Side chain swaps in a minibinder against a DUF4259 protein

The target is a DUF4259 domain-containing protein from Cellulomonas xiejunii.

Target sequence: MGTWGVRPFANDSADELLDSLREAAPDVRVVALEGLLSSAISEGQDADPSEVIAAGTIVAASLPGSPSGRESGSFVDGWLTAETAVMLSRLAVQAIDTCLPDGGWYWDSWTSESDRVQARESVAALRASLAAG

Starting binder: NKKKEEKKKEKKLKKIIPILAEMLDEMEEAIDKKDFDKAEEIYEKFMKLYKKAGSKDKGAKKIKRIGIFYHALGKLLQRKMKKAKND

Predicted complex (target, then binder):
């Protein structure tokens, strides 16, 4: 039994999302990301945290001025224009706030306090990157 | 009691998954026929049913994600067809 991953793409749900987006045409990718984030906002805490975090990470990686230390390489290079990423960043912040609120079930679901702390720090950094965009 | 309620919820979800899958087929068919109003109607009912189930099941989440991608494709095709019509 493996440990719960705290990285945005360390689970099957996020991997499947990445594969689907990679295979989609660029304009479908944009509309799908918008749909995923909008659906998550509507679902609130019933939304899949892995999909929210993964979608947000893709948007953040595409923002102009992405920190060089945040793997701005080929991972999602060319997936979104900077303009599109800025447009989606507002939606991504809203999805994170709605789906992963402080005191919500997601934070209590971690089996390891260390992993929970890492997850909080990772999501907080993600949110900060999105909000700056 | 909590265990009994969990079993009840699990049984209900198993009945809903085939219905959601059938709705995906209906969405795809509507999109193929360019009936985008119907595709949107099906998507709204699909998402309401999914939310009502309150599912954490991996299978149900995967079906929901496919529905979101079908919906995105339908919206994109609808926009492209409206643009082509105006040209």
């Amino acid at each position: 039994m493996g440990t719960w991953g705290v990285r945005p793409f360390a689970n099957d749900s996020a991997d499947e999302l990445l594969d689907s987006l990679r295979e989609a045409a660029p304009d479908v990718r944009v509309v799908a990301l918008e749909g995923l984030l909008s659906s998550a906002i509507s679902e609130g805490q019933d939304a899949d945290p892995s999909e929210v975090i993964a979608a947000g990470t893709i948007v953040a990686a595409s923002l102009p001025g992405s920190p060089s230390g945040r793997e701005s390489g080929s991972f999602v290079d060319g997936w979104l224009t900077a303009e599109t990423a800025v447009m989606l960043s507002r939606l991504a912040v809203q999805a994170i706030d709605t789906c992963l609120p402080d005191g919500g079930w997601y934070w209590d679901s971690w089996t390891s306090e260390s992993d929970r702390v890492q997850a909080r720090e990772s999501v907080a950094a993600l949110r900060a990157s999105l909000a700056a965009g | 009691n909590k265990k009994k309620e969990e079993k009840k919820k699990e049984k209900k979800l198993k009945k809903i998954i085939p219905i959601l899958a059938e709705m995906l087929d209906e969405m795809e068919e509507a999109i193929d026929k360019k009936d985008f109003d119907k595709a949107e109607e099906i998507y709204e009912k699909f998402m309401k049913l999914y939310k009502k189930a309150g599912s954490k099941d991996k299978g149900a989440k995967k079906i929901k994600r496919i529905g979101i991608f079908y919906h995105a494709l339908g919206k994109l095709l609808q926009r492209k067809m409206k643009k082509a019509k105006n040209d």

All structures and binding outcomes here are computed predictions, and none has been measured in an experiment.

For the binder's Met27Glu mutant, binding to the target probably deteriorates. Met27 sits in helix 1 and has no lasting contact with the target, yet with Glu there the binder finds no reliable placement. The contacts don't explain this, though trading a greasy side chain for a charged one could disturb the binder's own core. The starting design remains the parent, meaning the best design so far, on which the next mutant is built.

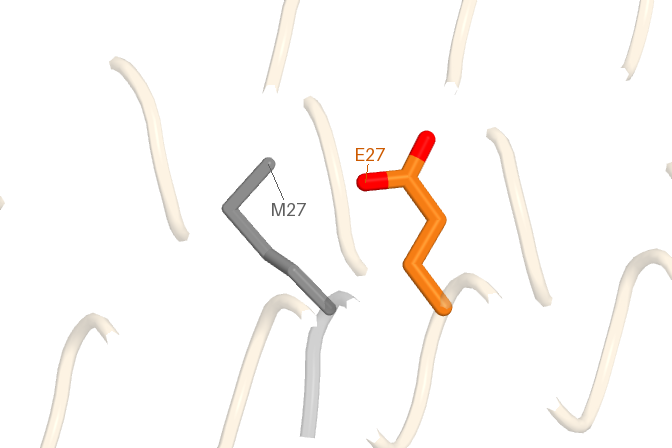
Met27Glu, with no target residue near enough to draw; close-ups show the old side chain in gray, the new one in orange and any target residues in blue. Throughout, dashed lines are the polar contacts of just the one model drawn; the text follows the consensus of the predictions, so the two can differ.

Here Glu10Arg is examined, and predicted binding is enhanced by it. Neither side chain at this helix 1 position holds on to the target. The gains appear elsewhere: binder Tyr50 now hydrogen bonds to and rests against target Glu43, and binder Lys56 meets target Asp46. The effect seems indirect, perhaps because a more positive binder suits this acidic target. This mutant becomes the parent.

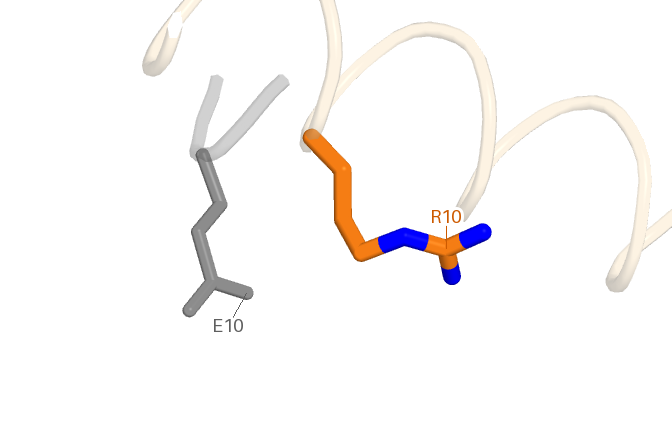
Glu10Arg, with no target residue within drawing range.

For predicted binding, Arg65Ile is strongly detrimental. In helix 3, the parent's Arg65 forms salt bridges with target Glu16 and Glu51 and lies against target Leu17. Ile is short and uncharged, and the mutant has no dependable binding mode. I infer that this particular parent needs those charge pairs to hold its position. Arg65 is kept.

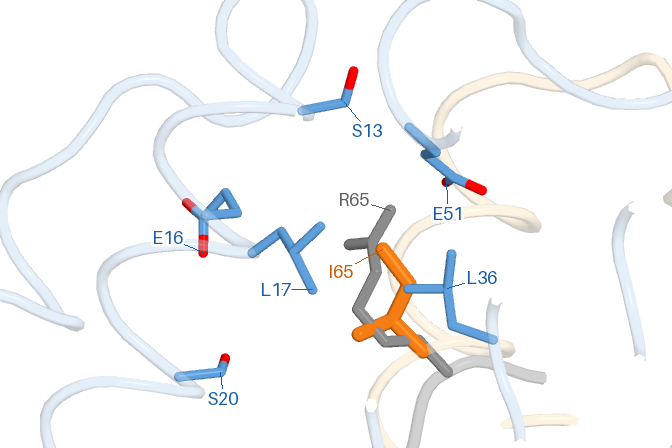
Arg65Ile beside target Ser13, Glu16, Leu17, Ser20, Leu36 and Glu51.

For the Glu28Tyr mutant, binding probably deteriorates sharply. The binder's Glu28, in helix 1, makes no persistent target contact, so the aromatic ring removes no obvious interaction. Even so, the complex becomes uncertain, for reasons the contacts don't reveal. The parent stands.

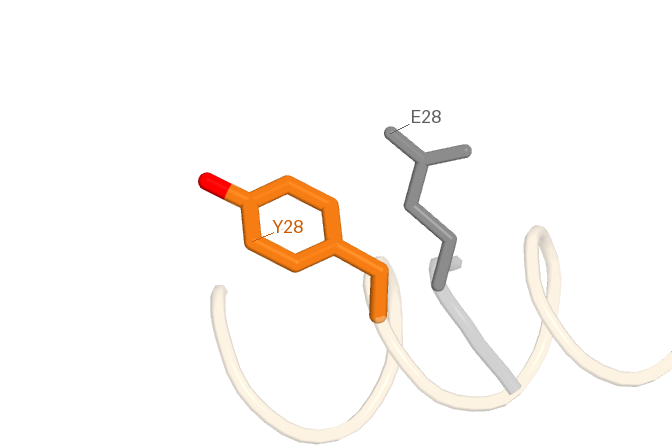
Glu28Tyr, with no target residue close enough to show.

Next comes Ala21Lys, and expected binding is greatly diminished by it. The binder's Ala21 is another helix 1 residue that doesn't engage the target, and the long, charged Lys leaves the binder without a convincing placement. The cause is unclear, but adding positive charge is evidently not enough in itself. The swap is set aside.

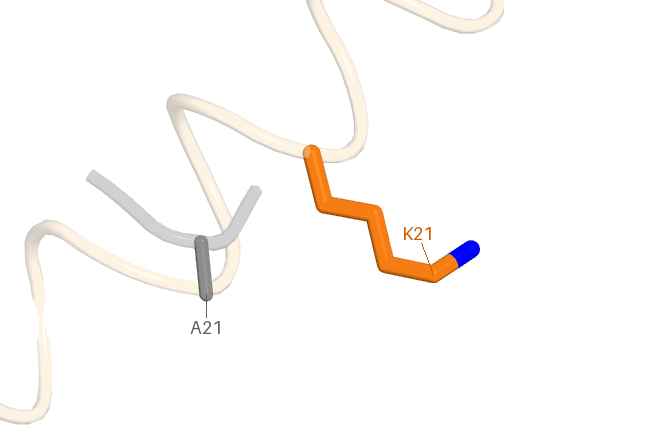
Ala21Lys, with no target residue in range.

For modelled binding, Ser55Lys is highly detrimental. Ser55, in the binder's loop between helices 2 and 3, only grazes target Glu43 and Asp46. Lys looks like a natural partner for those acids, but no reliable complex emerges. The loop may need a small residue here to keep its shape. Ser55 stays.

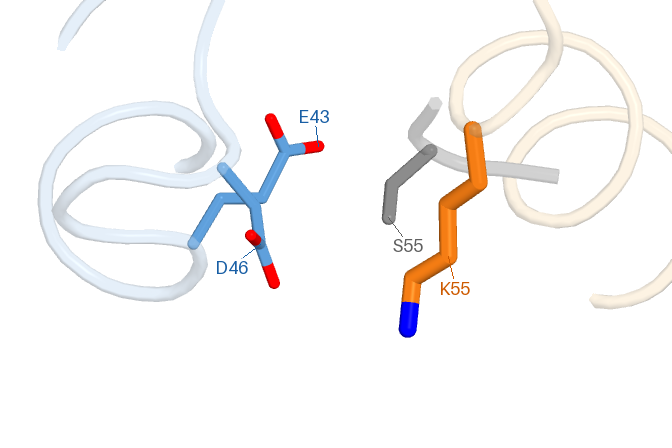
Ser55Lys near target Glu43 and Asp46.

With Lys56Asn, binding probably becomes much weaker. In the same loop, the parent's Lys56 leans on target Asp46 and forms a salt bridge with it. Asn has neither the reach nor the charge to do the same, which plausibly explains why the mutant has no settled position on the target. Lys56 is retained.

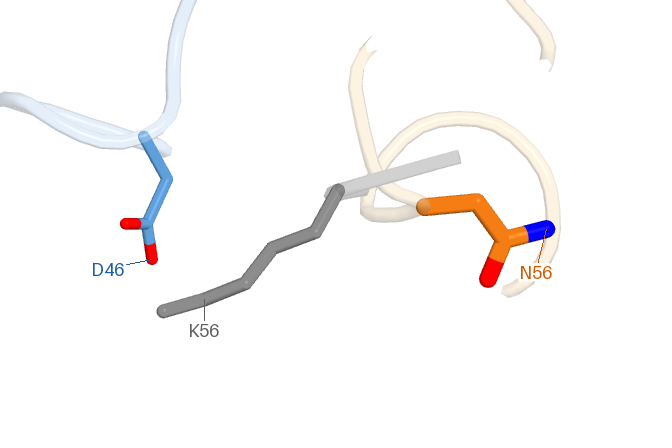
Lys56Asn next to target Asp46.

Here Glu28Tyr, Glu40Lys, Leu76Ile and Lys85Glu are examined together, and predicted binding is greatly diminished. Of the binder residues replaced, only Leu76 in helix 3 has steady contacts, covering target Asp27, Val28 and Val31. Glu28 in helix 1, Glu40 in helix 2 and Lys85 in helix 3 have none. No trustworthy complex forms, and since Glu28Tyr alone already has that effect, we learn little about the other swaps. The parent is unchanged.

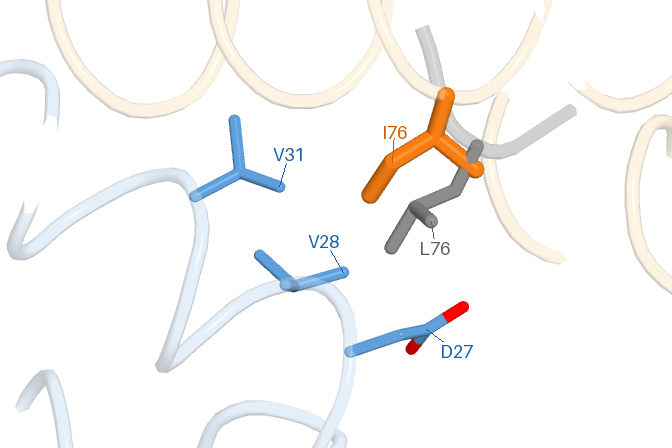
Leu76Ile against target Asp27, Val28 and Val31.

For expected binding, the combination of Tyr50Leu, Lys51Arg, Ser55Met and Lys62Ser is very detrimental. In the parent's helix 2, Tyr50 hydrogen bonds to target Glu43 and Lys51 to target Ser42, while Lys62 in helix 3 pairs with target Glu16. Leu has no hydroxyl, Ser has no charge, Arg alters the donor geometry, and Met adds bulk to the loop. Any of these could account for the binder's uncertain placement. None is carried forward.

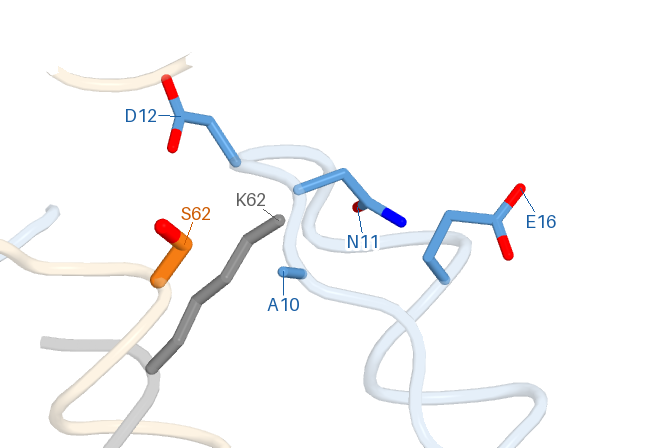
Lys62Ser near target Ala10, Asn11, Asp12 and Glu16.

For the Leu76Thr mutant, binding probably falls off steeply. Leu76 offers a sizeable hydrocarbon surface to target Val28 and Val31, beside Asp27. Thr is smaller and puts a hydroxyl by those valines, and the binder no longer settles in place. The likely lesson is that this patch wants a larger nonpolar side chain. The parent keeps Leu76.

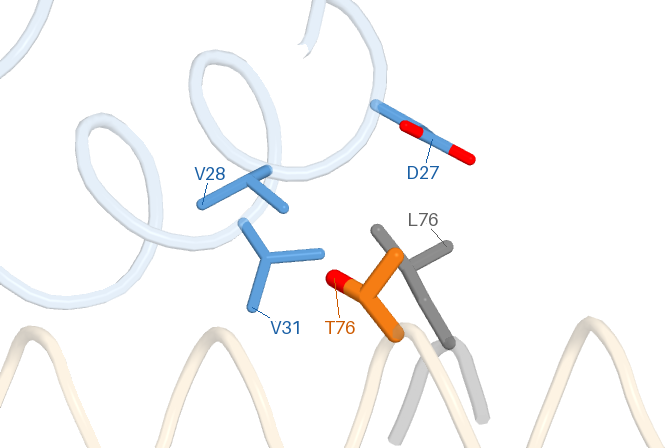
Leu76Thr facing target Asp27, Val28 and Val31.

Now Met23Leu, Lys38Arg, Lys56Glu and Arg65Ile are tested as a set, and modelled binding is severely diminished. The first two are conservative swaps in helices 1 and 2, at positions without stable target contacts. Lys56Glu puts an acid where the binder meets target Asp46, and Arg65Ile removes the charge that pairs with target Glu16 and Glu51. Swaps at 56 and 65 have each been costly alone, so they are the likelier reasons that no credible complex forms. The set is dropped.

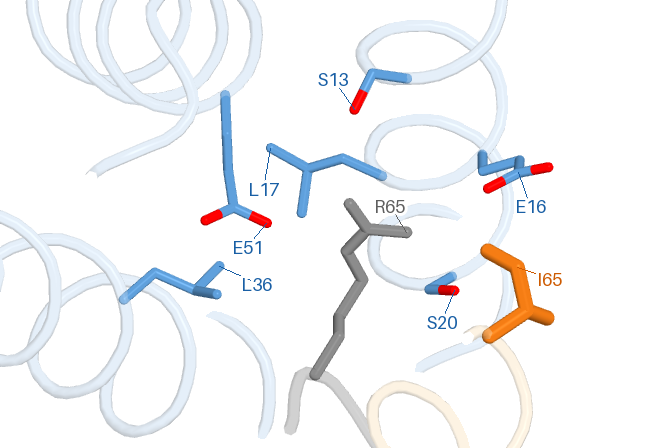
Arg65Ile with target Ser13, Glu16, Leu17, Ser20, Leu36 and Glu51.

For predicted binding, Tyr50Ser is heavily detrimental. The parent's Tyr50 both lies against target Glu43 and hydrogen bonds to it. Ser keeps a hydroxyl but carries it much closer to the backbone, and the mutant's placement is unreliable. The ring's reach and surface therefore seem to matter in this parent. Tyr50 stays.

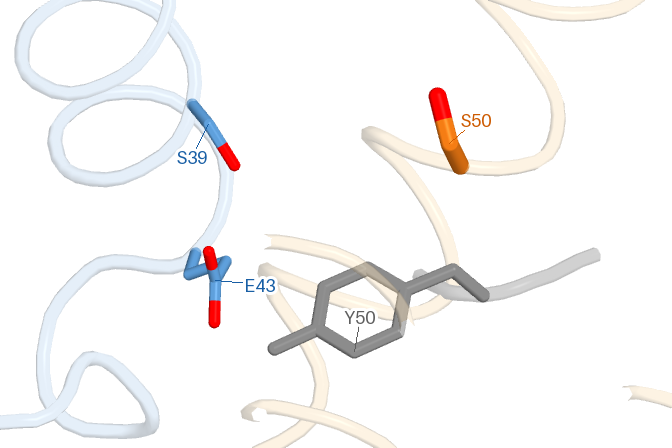
Tyr50Ser near target Ser39 and Glu43.

For the mutant combining Ala21Lys, Asp25Lys, Lys62Arg and Leu76Ile, binding probably improves. The binder shifts on the target, and its new Lys21 forms a salt bridge with target Glu16. Arg62 pairs with that same acid, as Lys62 did, while Lys25 in helix 1 stays unengaged, like the Asp before it. Ile76 covers target Asp27, Val28 and Val31 just as Leu did, consistent with that patch preferring hydrocarbon.

Elsewhere, binder Glu28 gains a hydrogen bond to the backbone of target Ala25, and binder Arg65 bonds to the side chain and backbone of target Ser13. In exchange, binder Tyr50 lets go of target Glu43 and binder Lys51 of target Ser42. No single swap can take the credit, and Ala21Lys, harmful alone, clearly depends on its company. This mutant is the new parent.

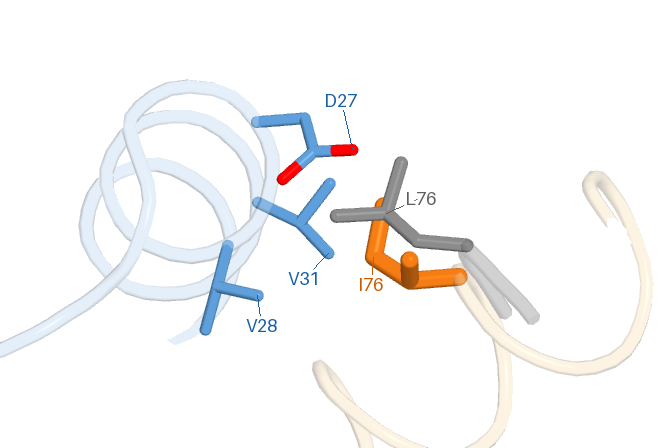
Leu76Ile alongside target Asp27, Val28 and Val31.

Here Leu73Ile is examined, and computed binding is enhanced by it. In helix 3, both the old and new side chains rest on target Val28. Moving the branch closer to the backbone may give a snugger fit against that valine, although the contacts themselves show no difference. Ile73 joins the parent.

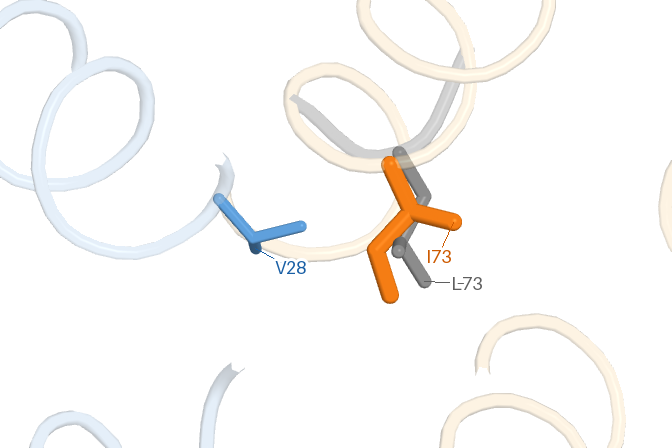
Leu73Ile against target Val28.

For expected binding, Lys80Arg is markedly detrimental. The binder's Lys80, further along helix 3, forms a salt bridge with target Asp27, and so does Arg. The contacts therefore don't account for the drop. The broader guanidinium group may fit less comfortably, but that is a guess. Lys80 is kept.

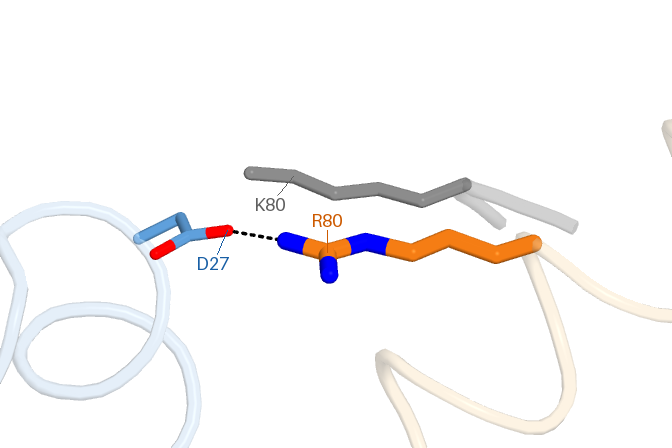
Lys80Arg beside target Asp27.

For the mutant carrying Glu28Tyr, Asp32Glu, Arg65Ile and Ile66Val, binding probably improves. Tyr28 gives up the hydrogen bond that Glu made to the backbone of target Ala25. Binder positions 32 in helix 1 and 66 in helix 3 have no steady target contact before or after. Ile65 simply lies against target Glu51, whereas Arg formed a salt bridge with it, hydrogen bonded to target Ser13 and touched target Leu17.

The binder shifts again, restoring the contacts of its Tyr50 with target Glu43 and its Lys51 with target Ser42. Binder Lys61 loses a salt bridge to target Asp48, and binder Lys75 leaves target Val31. Glu28Tyr and Arg65Ile each hurt an earlier parent, so their cost apparently depends on the surrounding sequence and how the binder sits. The gain belongs to the group, which is carried forward whole.

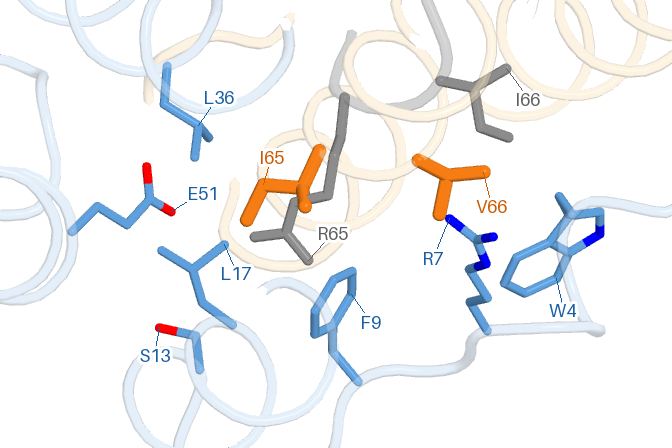
Arg65Ile and Ile66Val with target Trp4, Arg7, Phe9, Ser13, Leu17, Leu36 and Glu51.

Here Asn1His is examined, and predicted binding is essentially unaffected by it. Neither residue at the binder's N-terminal tip makes lasting contact with the target, which fits the neutral result. The parent stays as it is.

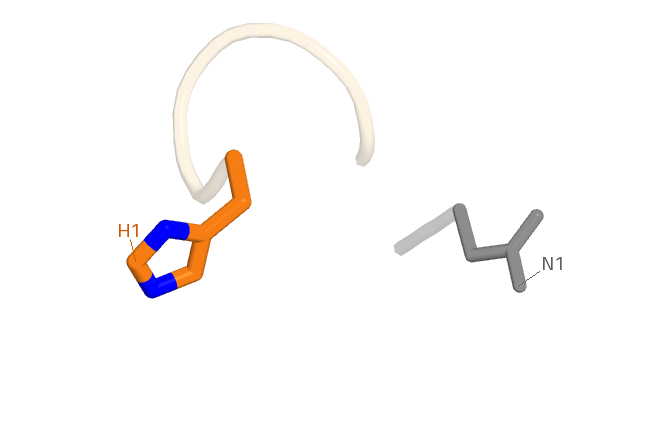
Asn1His, with no target residue near enough to include.

The best design overall is that parent, carrying Glu10Arg, Ala21Lys, Asp25Lys, Glu28Tyr, Asp32Glu, Lys62Arg, Arg65Ile, Ile66Val, Leu73Ile and Leu76Ile. It is predicted to bind far better than the starting design, with a confidently modelled interface.

Final binder: NKKKEEKKKRKKLKKIIPILKEMLKEMYEAIEKKDFDKAEEIYEKFMKLYKKAGSKDKGAKRIKIVGIFYHAIGKILQRKMKKAKND

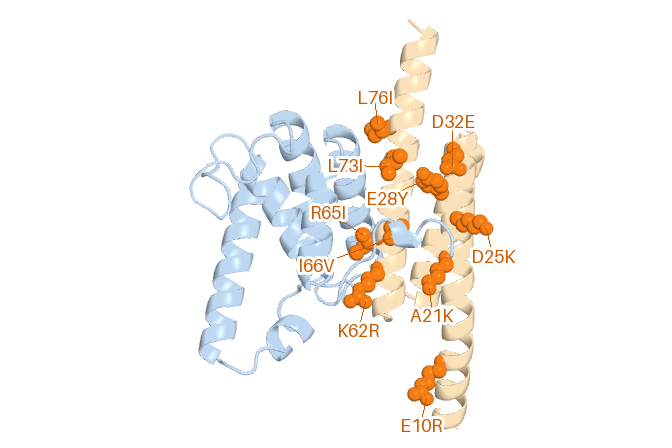
The final complex, with the target in pale blue, the binder in pale orange and side chains that differ from the start as orange spheres.

For this target, the predictions favor a nonpolar stripe along binder helix 3. Phe69 sits on target Leu17, Ser20, Leu21 and Ala32, Ile68 on target Ala32, Gly35 and Leu36, and the small Ala72 on target Val31 and Ala32. These three were never swapped, so their importance is inferred from contacts alone. Against target Val28 and its neighbors, Ile is preferred to Leu at binder position 73, and either works at 76.

Around that stripe, the predictions favor long polar and basic side chains facing the target's acids. Binder Lys80 pairs with target Asp27, Lys56 with Asp46, Lys61 with Glu43, and Lys64 with Glu43 and Glu51. From helix 2, Tyr50 reaches target Glu43 and Lys51 hydrogen bonds to target Ser42.

The swaps they argue against are a small polar residue at binder position 76, Ser for Tyr50, removing the positive charge at 56, Lys at 55, Arg at 80 and Glu at 27. Lys21, Tyr28 and Ile65 are favored only in combination with other changes, so judge each in the design that will carry it.